Mutating a nanobody against a DUF1993 protein

The starting design was a nanobody modelled against a DUF1993 domain-containing protein from Halieaceae, with all three CDR loops reaching the target. Structures and binding effects alike were computed, and none was measured.

Target sequence: MTISLYEASIPGYLQVLDALGVVMAKGAEHYRARDEDVDTVLEARLHETMLPFSYQVHFVVAHSLGALEGMKAGLFGPPKNLPALDYAGLQAKVADAADTLRGVSEDEVNALAGTSMVFRLSSGDFPFTTEGFLLSFSLPNLHFHATTAYALLRMHGVELGKLDYLGALRTSN

Starting nanobody: QVQLVESGGGLVQAEGSLRLSCLVSGDILLFDLMGWYRQAPGKQREFVARIAYYDIADYADSVRGRFTISKDNSKKTLYLQMGSLQPEDTAVYYCRLVRRDDYWGQGTQVTVSS

Backbone model:
Amino acid sequence: MTISLYEASIPGYLQVLDALGVVMAKGAEHYRARDEDVDTVLEARLHETMLPFSYQVHFVVAHSLGALEGMKAGLFGPPKNLPALDYAGLQAKVADAADTLRGVSEDEVNALAGTSMVFRLSSGDFPFTTEGFLLSFSLPNLHFHATTAYALLRMHGVELGKLDYLGALRTSN
Amino acid sequence: QVQLVESGGGLVQAEGSLRLSCLVSGDILLFDLMGWYRQAPGKQREFVARIAYYDIADYADSVRGRFTISKDNSKKTLYLQMGSLQPEDTAVYYCRLVRRDDYWGQGTQVTVSS
Repeated sequence: MTISLYEASIPGYLQVLDALGVVMAKGAEHYRARDEDVDTVLEARLHETMLPFSYQVHFVVAHSLGALEGMKAGLFGPPKNLPALDYAGLQAKVADAADTLRGVSEDEVNALAGTSMVFRLSSGDFPFTTEGFLLSFSLPNLHFHATTAYALLRMHGVELGKLDYLGALRTSN
Repeated sequence: QVQLVESGGGLVQAEGSLRLSCLVSGDILLFDLMGWYRQAPGKQREFVARIAYYDIADYADSVRGRFTISKDNSKKTLYLQMGSLQPEDTAVYYCRLVRRDDYWGQGTQVTVSS
């Protein structure tokens, strides 16, 4: 038995995006309850050499919905024209990405299996199959950025646990 | 192993401009974090500017609006365009590249006369 390209991507993308939506809602409520501005979190960094919270959230979307768009186009590149969103705008972006992915056809995604694509940089192109791109680049980045966003909120006092990060598990029953 | 060589330092009058270059001995990789730091006599080395993947740039408050970091991967070079220079900008400027290890250049002196 093999896992289809759809089964390897879309359900997991949705799980991460929906969980991040809940995590960010808890973040907004935490700051609101303390009469504090949640937008102060946008520039928070886990380390000086890591990107701030706002970019962590942008890249969760880039490595979920953006990755699917890249597989469809045969081309993935650096996210362009990332808007300067506030916290609420980032919440909306995450929700919109999840809504878009809920509408994605299983057959359309599975038709991409085994096809060639390119990760394009100014320095050159890196060729991938869609599976190689998904499993070795897109999914690792998705979890890296989602975990970092979660950790930033948690270290700033938002009451979060491991189950908030995991979200809705896809159990067999 | 990566080597970094800074150049472009020198003496400049206040309100002047200078462009620093940092040549990388190999390719600049996508996830390299590169930056400029500076150290004035008797002070600790301080952050000036950094550029992360996808050209996401970030600046110390003291230089925001006056300095611009950029890179040219084909030339394997990191740049710092410094404008509206003030005597307080006088320091040795260091190029940094963070990959798996943390790499530093030897530094280039910038002196701003009043």

Numbering runs sequentially along each chain and follows no antibody scheme. In CDR1, L30 and F31 lay against hydrophobic target side chains. In CDR2, Y53, Y54 and I56 gathered around the target's helical F59. The nanobody's D58 and R96 formed salt bridges with target R45 and E48, respectively. Each mutant was made from the incumbent, the best design so far, and compared with it.

The first mutant, F31Y+Y54V, changed two aromatics: F31 had rested on target F137, and Y54 on target F59, P78 and P79. It was a poorer predicted binder, with no reliable placement on the target. The added hydroxyl at 31 or the lost ring at 54 could have been responsible.

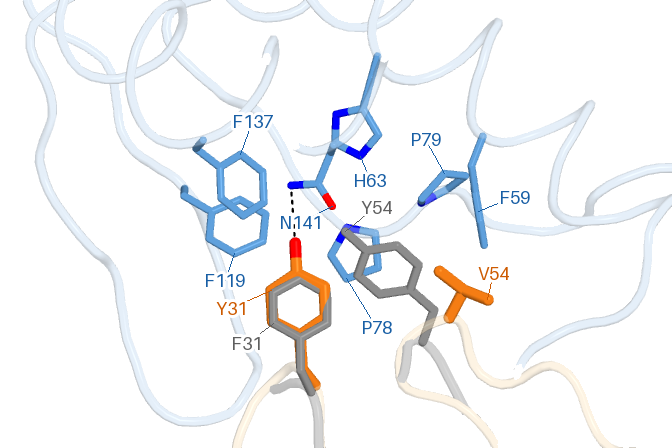
F31Y+Y54V is shown near target F59, P78, P79 and F137, with old side chains gray, new ones orange and target residues blue. Dashes in these pictures mark polar contacts in a single prediction; only those that persist from model to model count as bonds in the text.

Y54K put a lysine where the tyrosine had met target F59 and the two prolines. Predicted binding was sharply reduced, and no dependable pose emerged. Aromatic rings stack well on proline and phenylalanine, and a flexible, charged chain was probably a poor substitute.

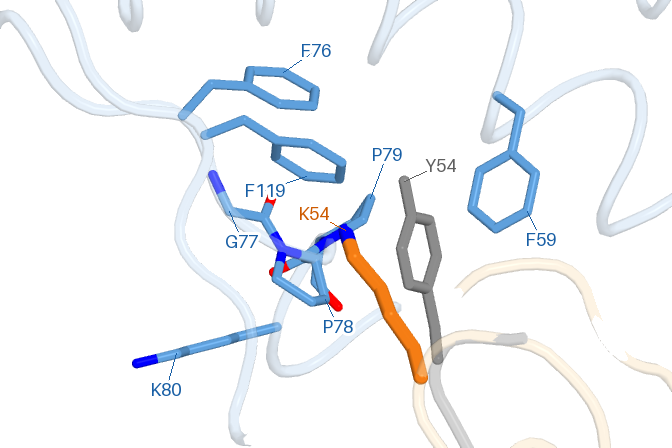
Y54K is laid onto the incumbent's pose, near target F59, P78 and P79.

F31K+I56Y altered the residue on target F137 together with the isoleucine that sat against target L51, Y55 and F59. The calculation strongly disfavored the pair and left its position uncertain. Charge at 31 and bulk at 56 were both plausible causes.

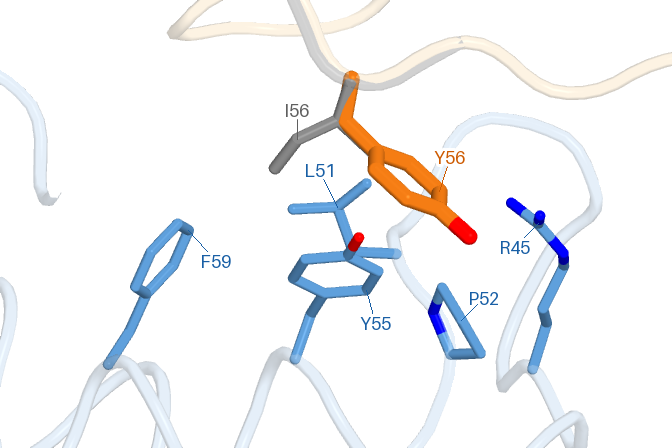
I56Y is laid onto the incumbent's pose, near target L51, Y55 and F59.

L30N replaced the leucine lying on the target's strand residues F119 and L121. The mutation was computed to be unfavorable, and the model could not settle on a pose. Asparagine is close to leucine in size, so its polarity was the likelier problem on this greasy surface.

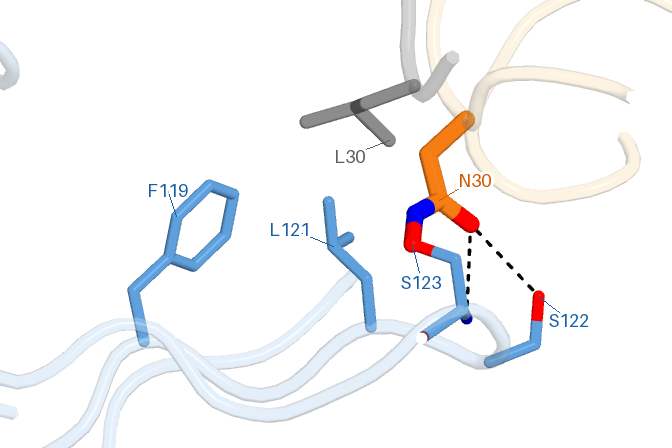
L30N is shown with target F119 and L121.

In L30F+F31I, the residue on target F119 and L121 became aromatic, while the one on target F137 became aliphatic. Predicted binding was reduced, with no trustworthy pose. Both stayed hydrophobic, which suggested that shape also mattered at one or both sites.

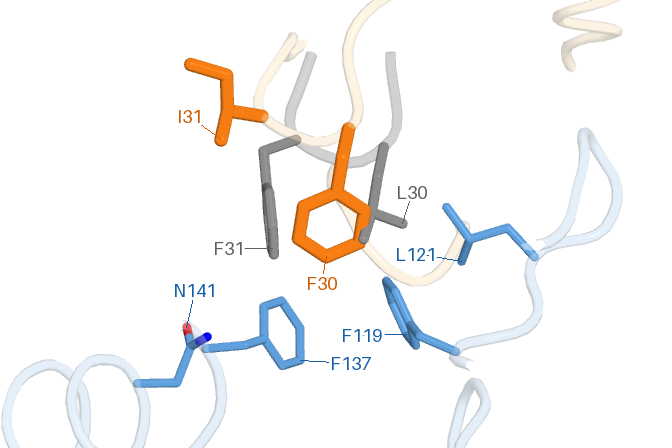
L30F+F31I is shown with target F119, L121 and F137.

I56R brought a long, positive side chain to the isoleucine's place against target L51, Y55 and F59. This was a much poorer predicted binder and could not be placed with confidence. Burying a charge among those residues would likely be costly.

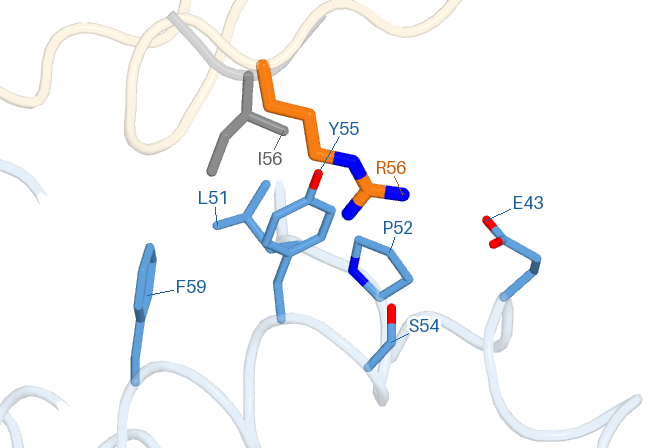
I56R is laid onto the incumbent's pose, near target L51, Y55 and F59.

L30A+L33S shortened two leucines, the first touching target F119 and L121 and the second target T49. The calculation disfavored it and gave no firm pose. Lost nonpolar surface was a reasonable explanation, though the cost could not be assigned to either position.

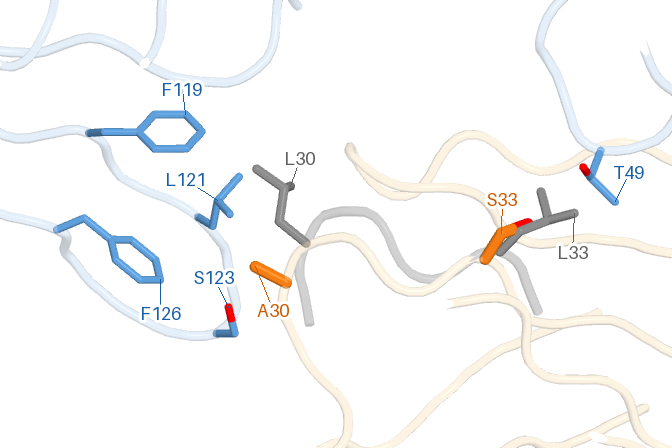
L30A+L33S is shown with target T49, F119 and L121.

I56T kept the branched shape that had met target L51, Y55 and F59, in a smaller residue with a hydroxyl. Predicted binding was reduced, and the pose was uncertain. The loss was milder than with arginine, perhaps because threonine preserved part of the fit without adding charge.

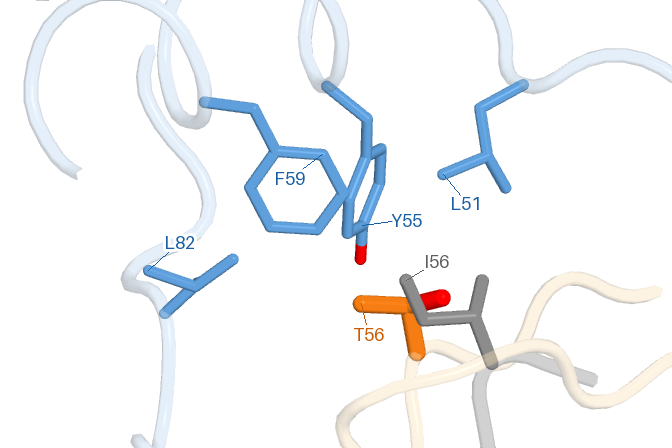
I56T is shown with target L51, Y55 and F59.

F31Q exchanged the ring on target F137 for an amide. It was computed to be highly unfavorable, and no convincing complex formed. As a lone mutation, it pointed to the phenylalanine itself, whose aromatic contact glutamine presumably could not replace.

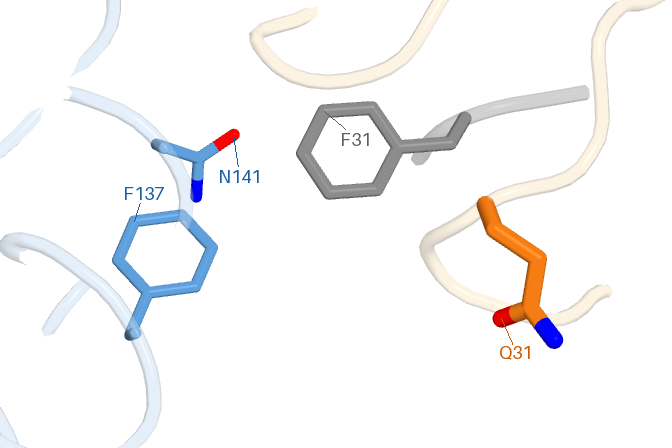
F31Q is shown with target F137 and N141.

R96H changed the CDR3 arginine that paired with target E48. Predicted binding was greatly reduced, and the nanobody had no secure placement. Histidine is shorter and mostly uncharged at neutral pH, so it probably could not sustain the salt bridge.

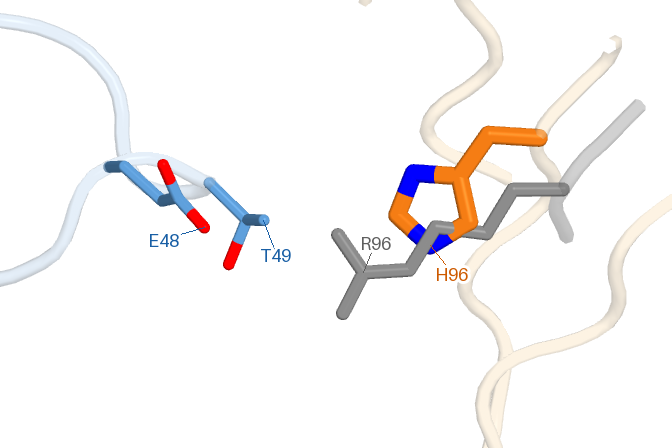
R96H is shown with target E48 and T49.

I56W put the largest aromatic where isoleucine had touched target L51, Y55 and F59. The calculation strongly disfavored it, yielding no credible pose. Taken with arginine and threonine, this suggested a site that needed a compact side chain as well as a nonpolar one.

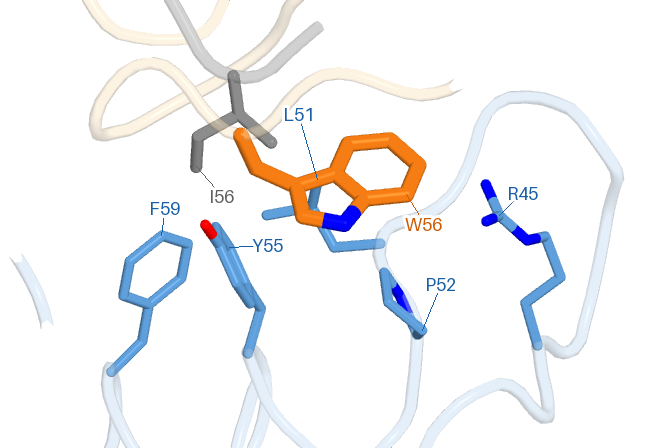
I56W is laid out with target L51, Y55 and F59.

D58W replaced the aspartate bridging to target R45. The mutant was a poorer predicted binder whose pose remained unresolved. Tryptophan can stack on arginine, but here that apparently did not make up for the lost negative charge.

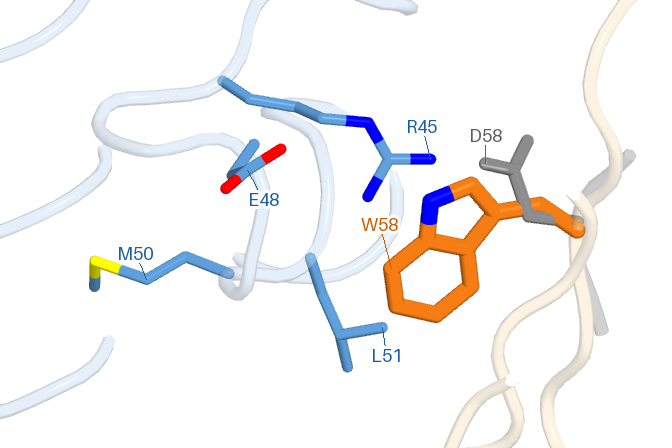
D58W is shown with target R45, E48 and L51.

R50F+I56L removed an arginine that hydrogen-bonded to the backbone of target E48 but lay near the like charge of target R45. It also changed the branching of the residue on target L51, Y55 and F59. The combination was computed to be very unfavorable and had no reliable pose. Any relief of repulsion seemed outweighed, whether by the lost hydrogen bond, the new ring or the leucine's shape.

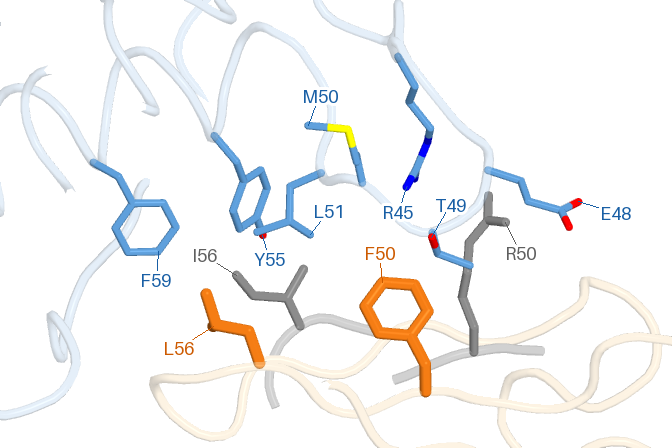
R50F+I56L is shown with target R45, E48, L51, Y55 and F59.

Y53D substituted a small acid for the tyrosine lying on target L51 and F59. Predicted binding was improved, and this mutant became the incumbent. D53 only grazed target L51, but other contacts shifted. The nanobody's L30 reached target F126, and its Y54 left target P79 and gained hydrogen bonds to target H63 and N141. Removing one ring may have let the neighboring tyrosine settle against polar partners.

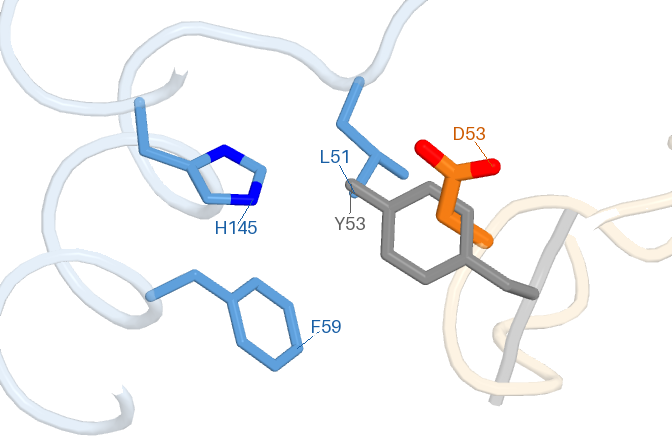
Y53D is shown with target L51, F59 and H145.

R50A+Y54V shrank the arginine near target R45 and E48 along with that tyrosine, which now touched target F59 and P78 and hydrogen-bonded to target H63, N141 and H145. It was a far poorer predicted binder, without a dependable pose. Valine could make none of those side-chain hydrogen bonds, although the alanine might also have contributed.

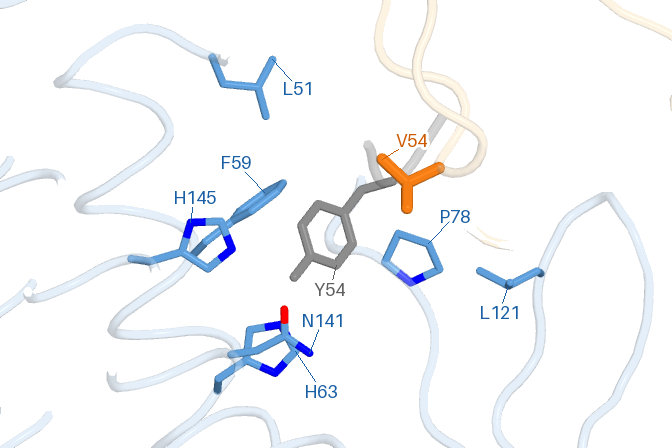
Y54V is shown with target F59, H63, P78, N141 and H145.

F31R placed arginine at the position facing target F137. The calculation disfavored it heavily. R31 made no lasting target contact, and the interface rearranged: the nanobody's Y54 left target F59, H63 and P78 for F119 and F137, while the backbone of its A57 hydrogen-bonded to target Y55. The phenylalanine may therefore have helped hold the whole nanobody in register.

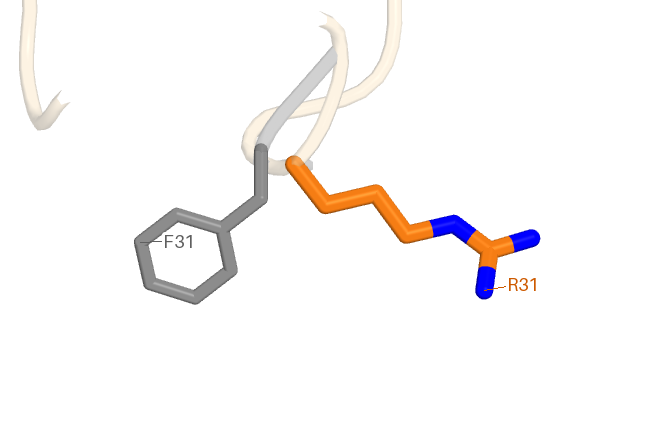
F31R is shown with the incumbent laid onto the new pose and no target residue close enough to draw.

L33V+D58E shortened the residue on target T49 and lengthened the acid paired with target R45. The pair was computed to be favorable and was carried forward with Y53D. Both contacts persisted, and the nanobody's A52 now rested on target L51. Unlike serine at 33 and tryptophan at 58, these residues kept the original chemistry and perhaps just refined the fit. Neither could be credited alone.

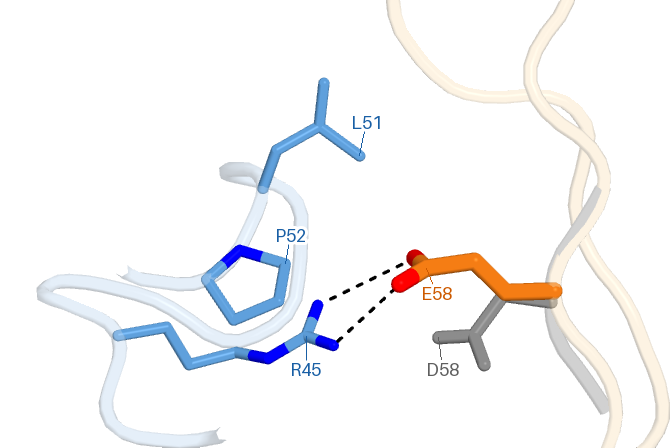
D58E is shown with target R45, L51 and P52.

A57I enlarged a CDR2 residue that had no persistent contact with the target. The calculation favored it, making this mutant the incumbent. I57 likewise stayed clear of the target, and the nanobody's V33 lost its contact with target T49, so the contacts did not explain the gain.

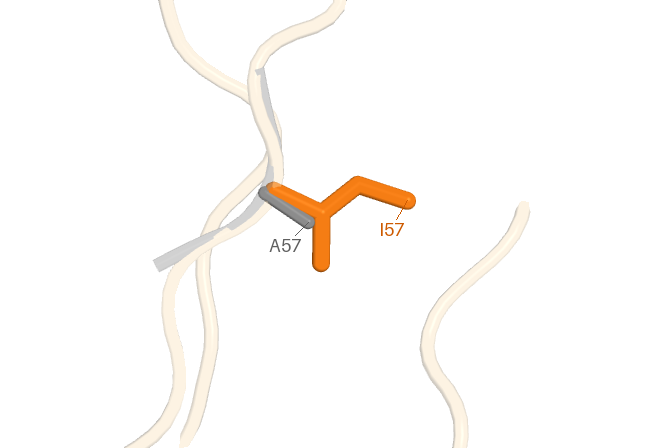
A57I is shown with no target residue close enough to draw.

The best design overall was thus L33V+Y53D+A57I+D58E, a far better predicted binder than the start, with an interface modelled at moderate confidence.

Final nanobody: QVQLVESGGGLVQAEGSLRLSCLVSGDILLFDVMGWYRQAPGKQREFVARIADYDIIEYADSVRGRFTISKDNSKKTLYLQMGSLQPEDTAVYYCRLVRRDDYWGQGTQVTVSS

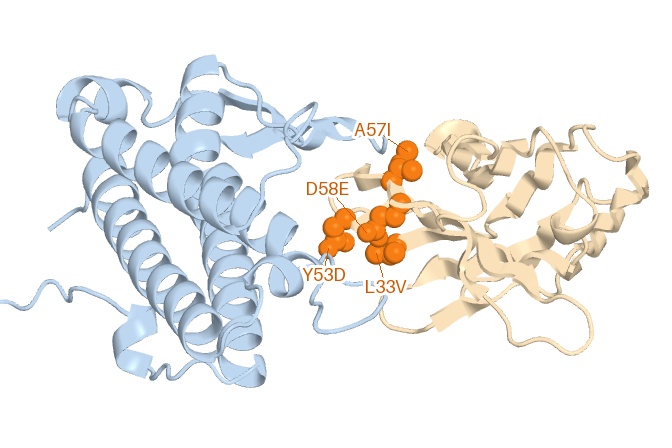
The whole final complex is shown with the target pale blue, the nanobody pale orange and side chains that differ from the start as orange spheres.

For this target, the predictions favored a well-fitted hydrophobic center supported by polar pairs. On the nanobody, that meant leucine at 30 for target F119, L121 and F126, phenylalanine at 31 for target F137, and isoleucine at 56 for target L51, Y55 and F59. Tyrosine at 54 combined a ring against target F59 and H63 with hydrogen bonds to H63, N141 and H145. An acid at 58 matched target R45, and arginine at 96 matched target E48. Aspartate was preferred to tyrosine at 53, and isoleucine to alanine at 57.

The final model also placed the nanobody's Y37 against target E48, D55 against S122 and N73 against S123, but these positions were never varied. R50 remained despite its nearness to target R45, and was only ever replaced alongside another mutation. The predictions argued against polar or charged substitutes at 30, 31 and 56, extra bulk at 56, loss of the tyrosine at 54, and removal of either salt-bridging charge.